# Mutating a minibinder against a GIY-YIG nuclease family protein

The target is a GIY-YIG nuclease family protein from Nitrososphaerota.

Target sequence: MDYGKLCSELLESNDKIRYVGVYNSYSGDVYEKMQGGIQRHFDKDQTKKSMTQAIMRWKTRKQFSAEIGEPEYAMTRYEKVNRITMACGKDGLLMFSTEIEVHLCDIIDDVIKVVKQYVVQDEGDDGSRNIRS

Starting binder sequence: NLKNMKIEIENYGKVVIATIKVDGYEIKILFESEKDGTITVLVAIFDLRENNKFRLFKHFKIKGKGLSDEEYLKLALEIVAKYLPEVKAQ

Predicted complex (target, then binder):
């Protein structure tokens, strides 16, 4: 899966998306992009810690998957931004943030559709991963 | 120095998270039980004295099925003993 192209496509699809990042749980590599004109809040080390915690938290949500199904996304609403986490293929975790004053459900649905297109394309050509970043 | 080590084990069934704070480092370890009798292990080490500087990431598998909290604790301590010296030598 081309995570760099996915991040670019998501940012181009909606100017209310502030940030997109994808974490590869196999390698620990992060692919990320900021929306044009938005200043980065976190340095690289802070980003890695945040994503490591997000991956661990995400995996804990699978505890009841046999009863209520697989988790699709998780959201935290902060005073200034929304932050959303979702699965991105087998080994990826996608994290994005939005402006606070948005119709968040529509954005989430749109992001899910794009991610699913990338996952479907990748299943026919499985095994891609970025070890060097 | 074991005297100042703080350890927390959080057991969520197929997923267990160990958090160890020792010598100014934080080690977070995820253990995920797989159907094939293996456990996928993620290890991350952060330097608390340098604003949580990210020092190490490891991803590997071990054999294990139906482990107790005490067995997970033993594994967590072995992982710390293996990787923390490598981080300190950097």
């Amino acid at each position: 899966m081309d995570y760099g192209k996915l991040c670019s496509e998501l940012l181009e699809s909606n100017d209310k998306i502030r940030y997109v990042g994808v974490y590869n749980s196999y390698s620990g590599d992060v692919y990320e992009k900021m929306q044009g004109g938005i200043q980065r809040h976190f340095d690289k080390d802070q980003t890695k810690k945040s994503m490591t915690q997000a991956i661990m938290r995400w995996k804990t949500r699978k505890q009841f998957s046999a009863e209520i199904g697989e988790p699709e996304y998780a959201m935290t609403r902060y005073e200034k931004v929304n932050r959303i986490t979702m699965a991105c293929g087998k080994d990826g975790l996608l994290m994005f943030s939005t402006e606070i004053e948005v119709h968040l459900c529509d954005i989430i649905d749109d992001v899910i559709k794009v991610v699913k297109q990338y996952v479907v394309q990748d299943e026919g050509d499985d095994g891609s991963r970025n070890i060097r970043s | 120095n074991l005297k100042n080590m703080k350890i927390e084990i959080e057991n969520y069934g197929k997923v267990v998270i160990a958090t160890i704070k020792v010598d100014g480092y934080e080690i977070k370890i995820l253990f995920e039980s797989e159907k094939d009798g293996t456990i996928t292990v993620l290890v991350a080490i952060f330097d608390l004295r340098e604003n949580n500087k990210f020092r190490l990431f490891k991803h590997f598998k071990i054999k294990g099925k139906g482990l107790s909290d005490e067995e997970y604790l033993k594994l967590a301590l072995e992982i710390v003993a293996k990787y923390l010296p490598e981080v300190k030598a950097q």

All structures and binding outcomes here are computed predictions, not laboratory measurements.

## 1. Candidate H59R

Is the binder mutation H59R a gain or a loss for binding?

Prediction: Seemingly a loss. On binder strand 5, His59 rests against target Tyr26 and hydrogen-bonds to its backbone. Arginine finds no lasting partner, and binder Phe57 loses touch with target Tyr23. The compact ring may fit this loop better, and the starting sequence remains the working design.

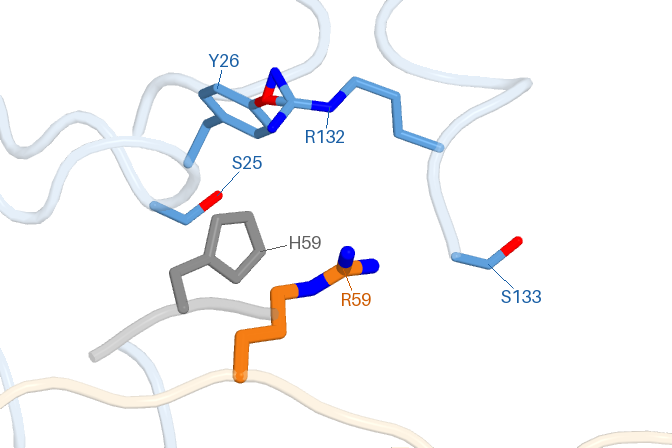
H59R near target Ser25 and Tyr26, with the old side chain gray, the new one orange and target residues blue. Dashes in these pictures mark polar contacts in a single prediction; the text goes by what most predictions agree on, which may be fewer bonds.

## 2. Candidate F54R

In which direction does F54R move binding?

Prediction: Upward. Phe54, on binder strand 5, touches target Asp45 and Lys48, with a backbone hydrogen bond to the former. Arginine instead hydrogen-bonds to target Thr52 and the Gly28 backbone, while binder Asn51 gains a bond to target Asp43. These links apparently outweigh the nearby positive charge of Lys48. F54R joins the working design.

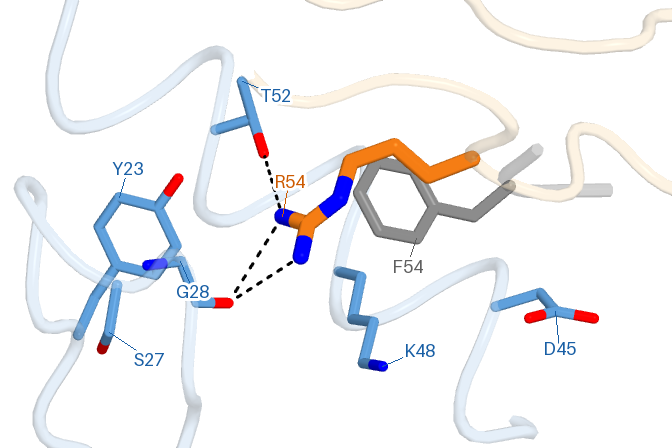
F54R among target Gly28, Asp45, Lys48 and Thr52.

## 3. Candidate L42E+N52Y

What happens to binding with L42E+N52Y?

Prediction: It gets much weaker, and no reliable complex emerges. Binder Leu42, on strand 4, had touched target Met56, and binder Asn52, on strand 5, had hydrogen-bonded to target Lys49. Burying a charge beside methionine could be costly, but either mutation may be responsible.

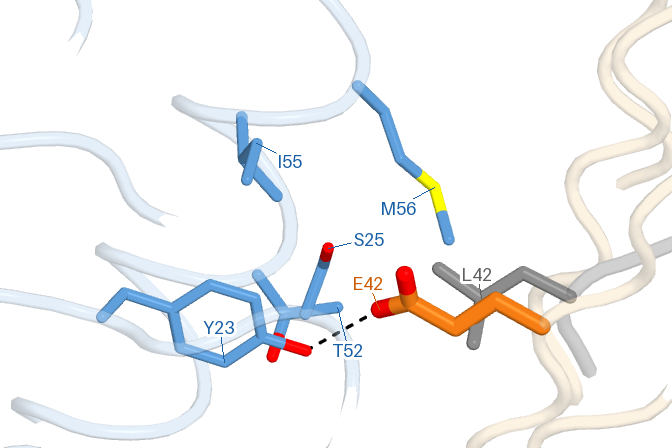
L42E near target Ser25, Ile55 and Met56.

## 4. Candidate F57H+H59R

Does F57H+H59R help or hurt?

Prediction: Seemingly neither, so the working design stands. On binder strand 5, His57 trades much of phenylalanine's packing for hydrogen bonds to target Tyr23 and the backbone of Ser25, Tyr26 and Gly28. Binder Arg59 gives up histidine's backbone bond but forms a salt bridge with target Asp91, while binder Arg54 loses its bond to target Thr52. Gains and losses may cancel.

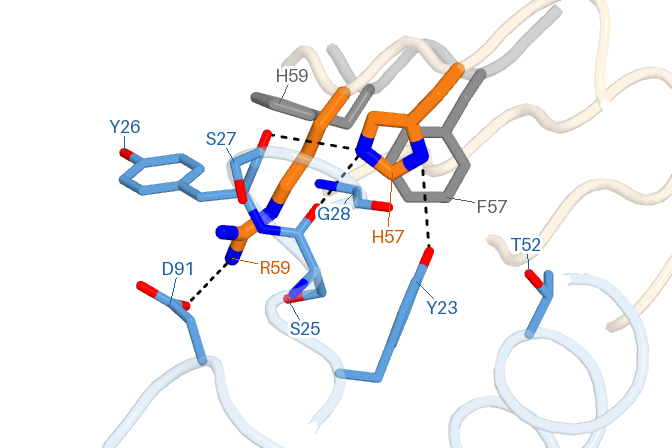
F57H+H59R with target Tyr23, Ser25, Tyr26, Gly28 and Asp91.

## 5. Candidate K61W

Which way does binding shift with K61W?

Prediction: Sharply downward, leaving the binder's placement uncertain. Lys61, on binder strand 5, has no persistent target partner, so the contacts do not explain this loss.

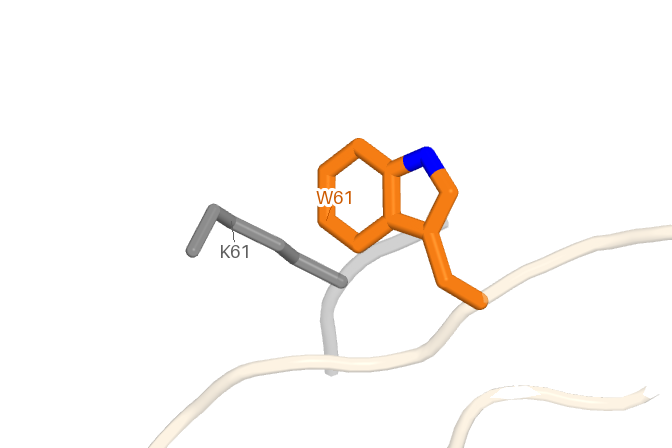
K61W laid onto the working design's pose, with no target residue close enough to draw.

## 6. Candidate F46Q

What becomes of binding with F46Q?

Prediction: It weakens greatly, with no dependable bound arrangement. Phe46, on binder strand 4, lies against Lys49 and Thr52 of the target helix. Polar glutamine probably cannot replace the ring's cover over the nonpolar parts of those side chains.

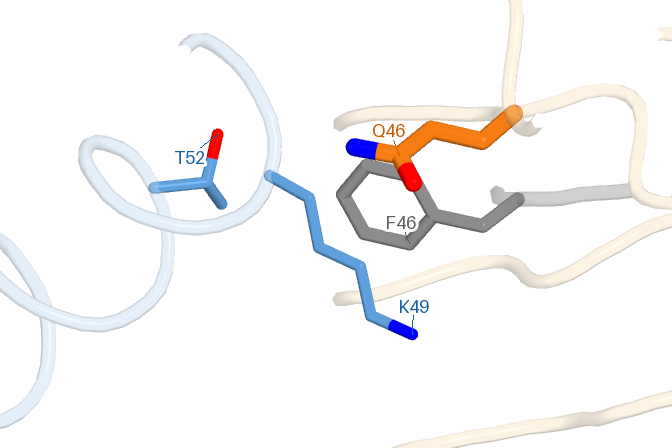
F46Q beside target Lys49 and Thr52.

## 7. Candidate K28Q

Would K28Q be a gain or a loss?

Prediction: Apparently a loss. Lys28, on binder strand 3, reaches target Gln53 and Met56, whereas glutamine keeps only Met56. Lysine's longer hydrocarbon stem may suit this helix face better.

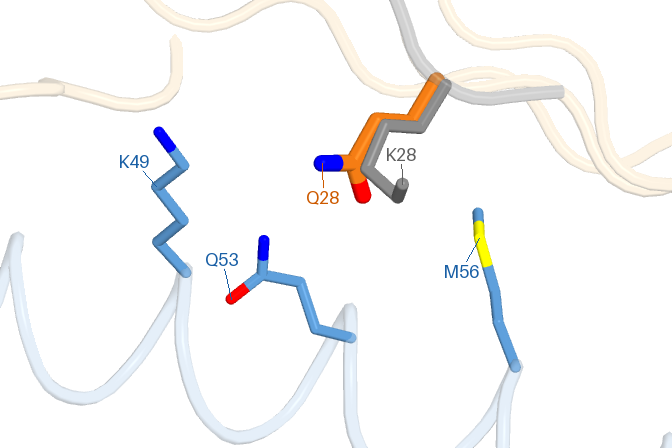
K28Q near target Lys49, Gln53 and Met56.

## 8. Candidate F46Y+N51I

For F46Y+N51I, what is the direction of any change?

Prediction: Steeply downward, and the complex cannot be modelled with confidence. The binder ring facing target Lys49 and Thr52 acquires a hydroxyl, while binder loop residue 51 loses the amide that bonded to target Asp43. Either could do the damage.

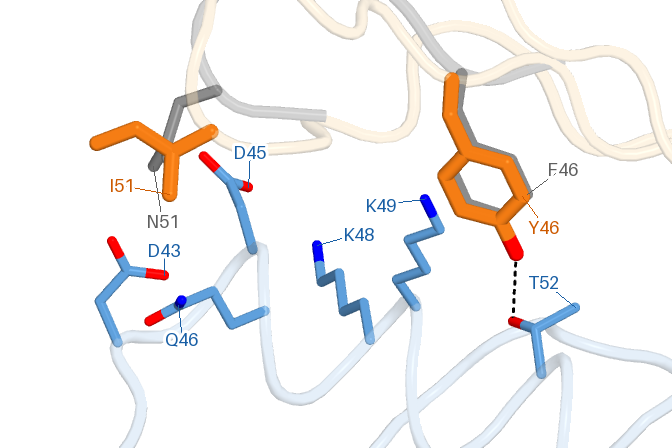
F46Y+N51I with target Asp43, Lys49 and Thr52.

## 9. Candidate F46Y+R54Q

What happens if we go with F46Y+R54Q?

Prediction: Binding gets far weaker. Binder Tyr46 still touches target Lys49 and now hydrogen-bonds to Thr52. Binder Gln54 only leans on target Lys48, lacking arginine's bonds to Gly28 and Thr52. Both Tyr46 candidates fare badly, though neither isolates it.

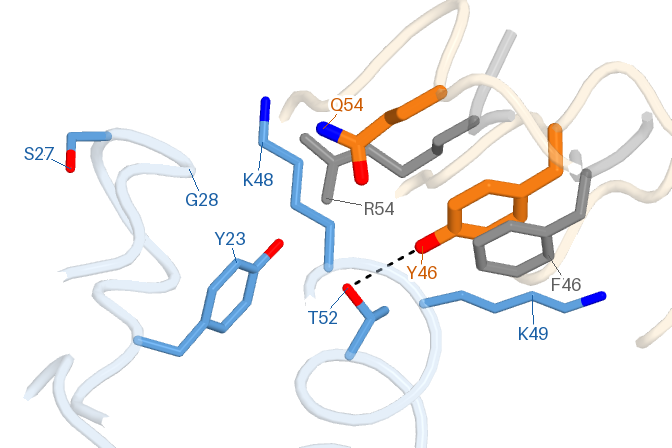
F46Y+R54Q among target Gly28, Lys48, Lys49 and Thr52.

## 10. Candidate F57L

Does binding gain or lose from F57L?

Prediction: It seems to lose heavily, with no trustworthy placement. Binder Phe57 spreads across target Tyr23, Ser25, Ser27 and Gly28. Since histidine is tolerated in candidate 4, a flat ring may matter more here than hydrophobicity alone.

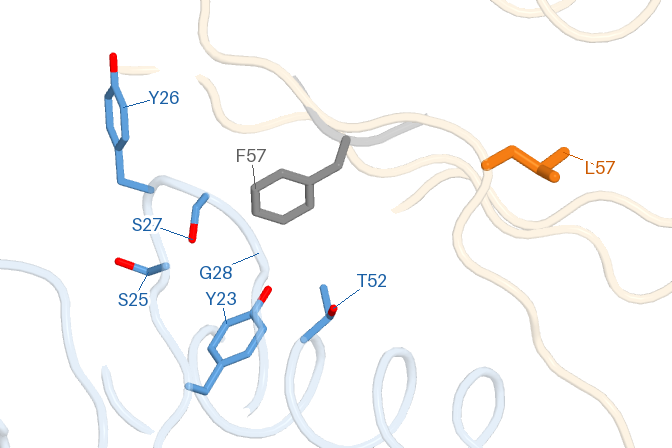
F57L laid onto the working design's pose, near target Tyr23, Ser25, Ser27 and Gly28.

## 11. Candidate K28T+R54T

Where does K28T+R54T take binding?

Prediction: Far downward, without a convincing complex. Threonine is probably too short to reach target Gln53 and Met56 from binder position 28, or target Gly28 and Thr52 from position 54. The two effects cannot be separated.

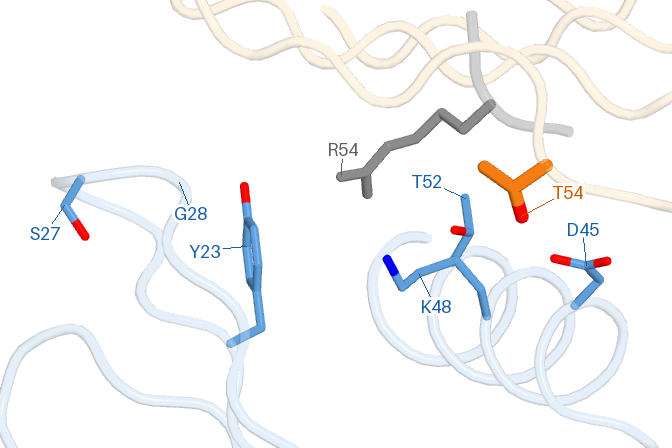
R54T near target Gly28, Lys48 and Thr52.

## 12. Candidate E32A

How does binding respond to E32A?

Prediction: It gets weaker. Alanine removes the salt bridge from Glu32, on binder strand 3, to target Lys59. Although some packing appears elsewhere, binder Val15 and Ile17 lose target Lys59 and Met56, respectively. The charge pair may help seat the sheet against the helix.

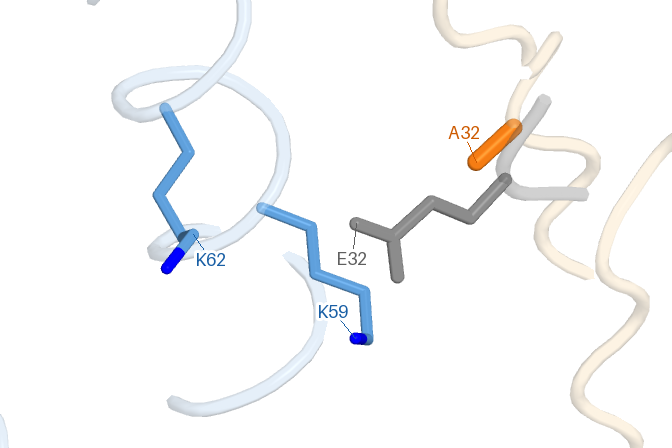
E32A beside target Lys59 and Lys62.

## 13. Candidate K28F+F57H

Is K28F+F57H a gain or a loss?

Prediction: Seemingly a gain. Binder Phe28 keeps lysine's contacts with target Gln53 and Met56 and adds Lys49 and Thr52. Binder His57 hydrogen-bonds to the target backbone at Ser25, Tyr26 and Gly28, which phenylalanine's ring cannot do. Either or both may help, even as binder Arg54 loses its bond to target Thr52. Both enter the working design.

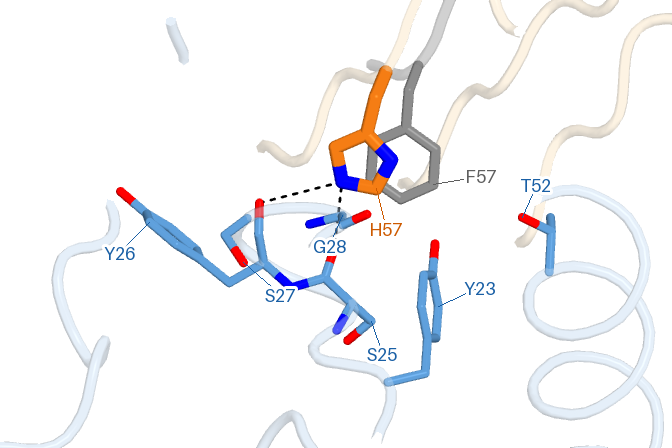
F57H with target Ser25, Tyr26, Ser27 and Gly28.

## 14. Candidate E26F+H59L

In which direction does E26F+H59L shift binding?

Prediction: Strongly downward, and the bound arrangement becomes uncertain. The pair removes both the salt bridge from Glu26, on binder strand 3, to target Lys49 and the binder's His59 ring against target Tyr26. Either loss could matter.

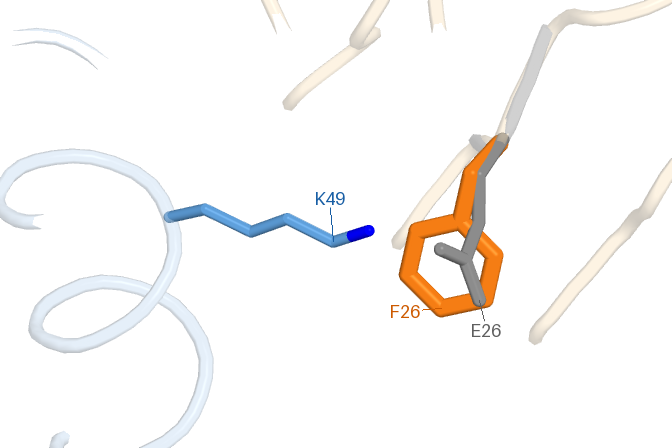
E26F laid onto the working design's pose, beside target Lys49.

## 15. Candidate E32I+K58E

What does E32I+K58E do to binding?

Prediction: It becomes much weaker. Binder Ile32 still touches target Lys59 but cannot keep glutamate's salt bridges to Lys59 and Lys62. Position 58, on binder strand 5, has no stable target contact before or after. The lost bridges are a plausible cause, echoing E32A, though the charge reversal may contribute.

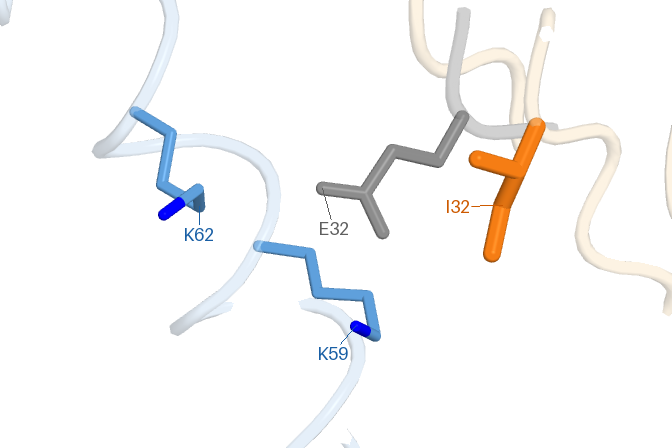
E32I near target Lys59 and Lys62.

## 16. Candidate F28L+L30M

Does F28L+L30M amount to a gain or a loss?

Prediction: Apparently a gain, and both mutations are kept. On binder strand 3, Leu28 retains only target Met56, while Met30 touches target Met56 and Lys59 as leucine did. Elsewhere, binder Glu34 gains a salt bridge to target Lys90, and binder Leu42 meets target Ser25 and Met56. The sheet may settle better overall despite reduced contact at position 28.

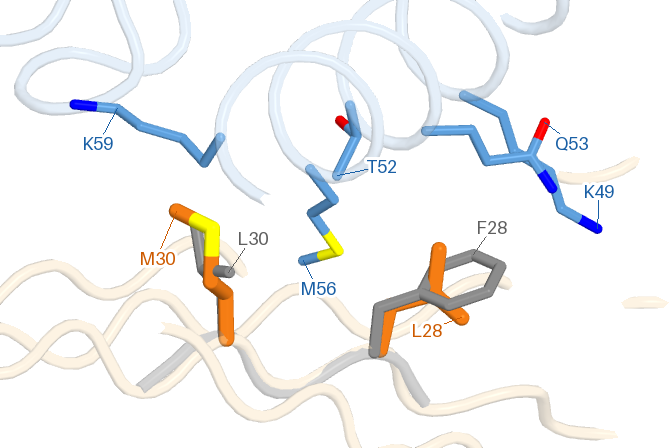
F28L+L30M with target Lys49, Thr52, Gln53, Met56 and Lys59.

## The resulting design

Candidate 16 is the best overall. It carries K28L+L30M+F54R+F57H relative to the start and is predicted to bind far better.

Final binder sequence: NLKNMKIEIENYGKVVIATIKVDGYEILIMFESEKDGTITVLVAIFDLRENNKRRLHKHFKIKGKGLSDEEYLKLALEIVAKYLPEVKAQ

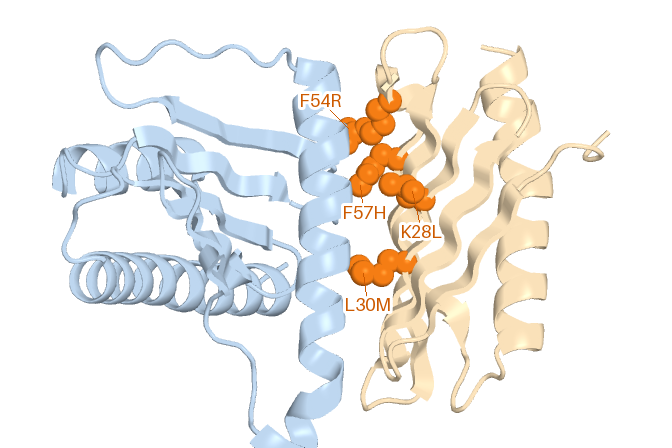
The final complex, with the target pale blue, the binder pale orange and side chains that differ from the start as orange spheres.

## What does this target want from a binder?

Along the target helix, the predictions favor nonpolar packing: binder Ile17, Leu28, Met30 and Leu42 around target Met56, and binder Phe46 against target Lys49 and Thr52. They favor acidic side chains around that patch, with binder Glu26 facing target Lys49, and binder Glu32 and Glu34 serving the cluster of target Lys59, Lys62 and Lys90.

At the target's Ser25 to Gly28 stretch, they favor hydrogen bonds to the backbone and flat rings, supplied by binder Arg54, His57 and His59. The support for Leu28, Met30 and His57 comes only from paired mutations.

The predictions argue against glutamine at binder positions 28 or 46, leucine at 57, arginine alone at 59, tryptophan at 61 and removing the acid at 32. Tyrosine at 46 and shorter side chains at 54 also look unfavorable, though they appear only in pairs.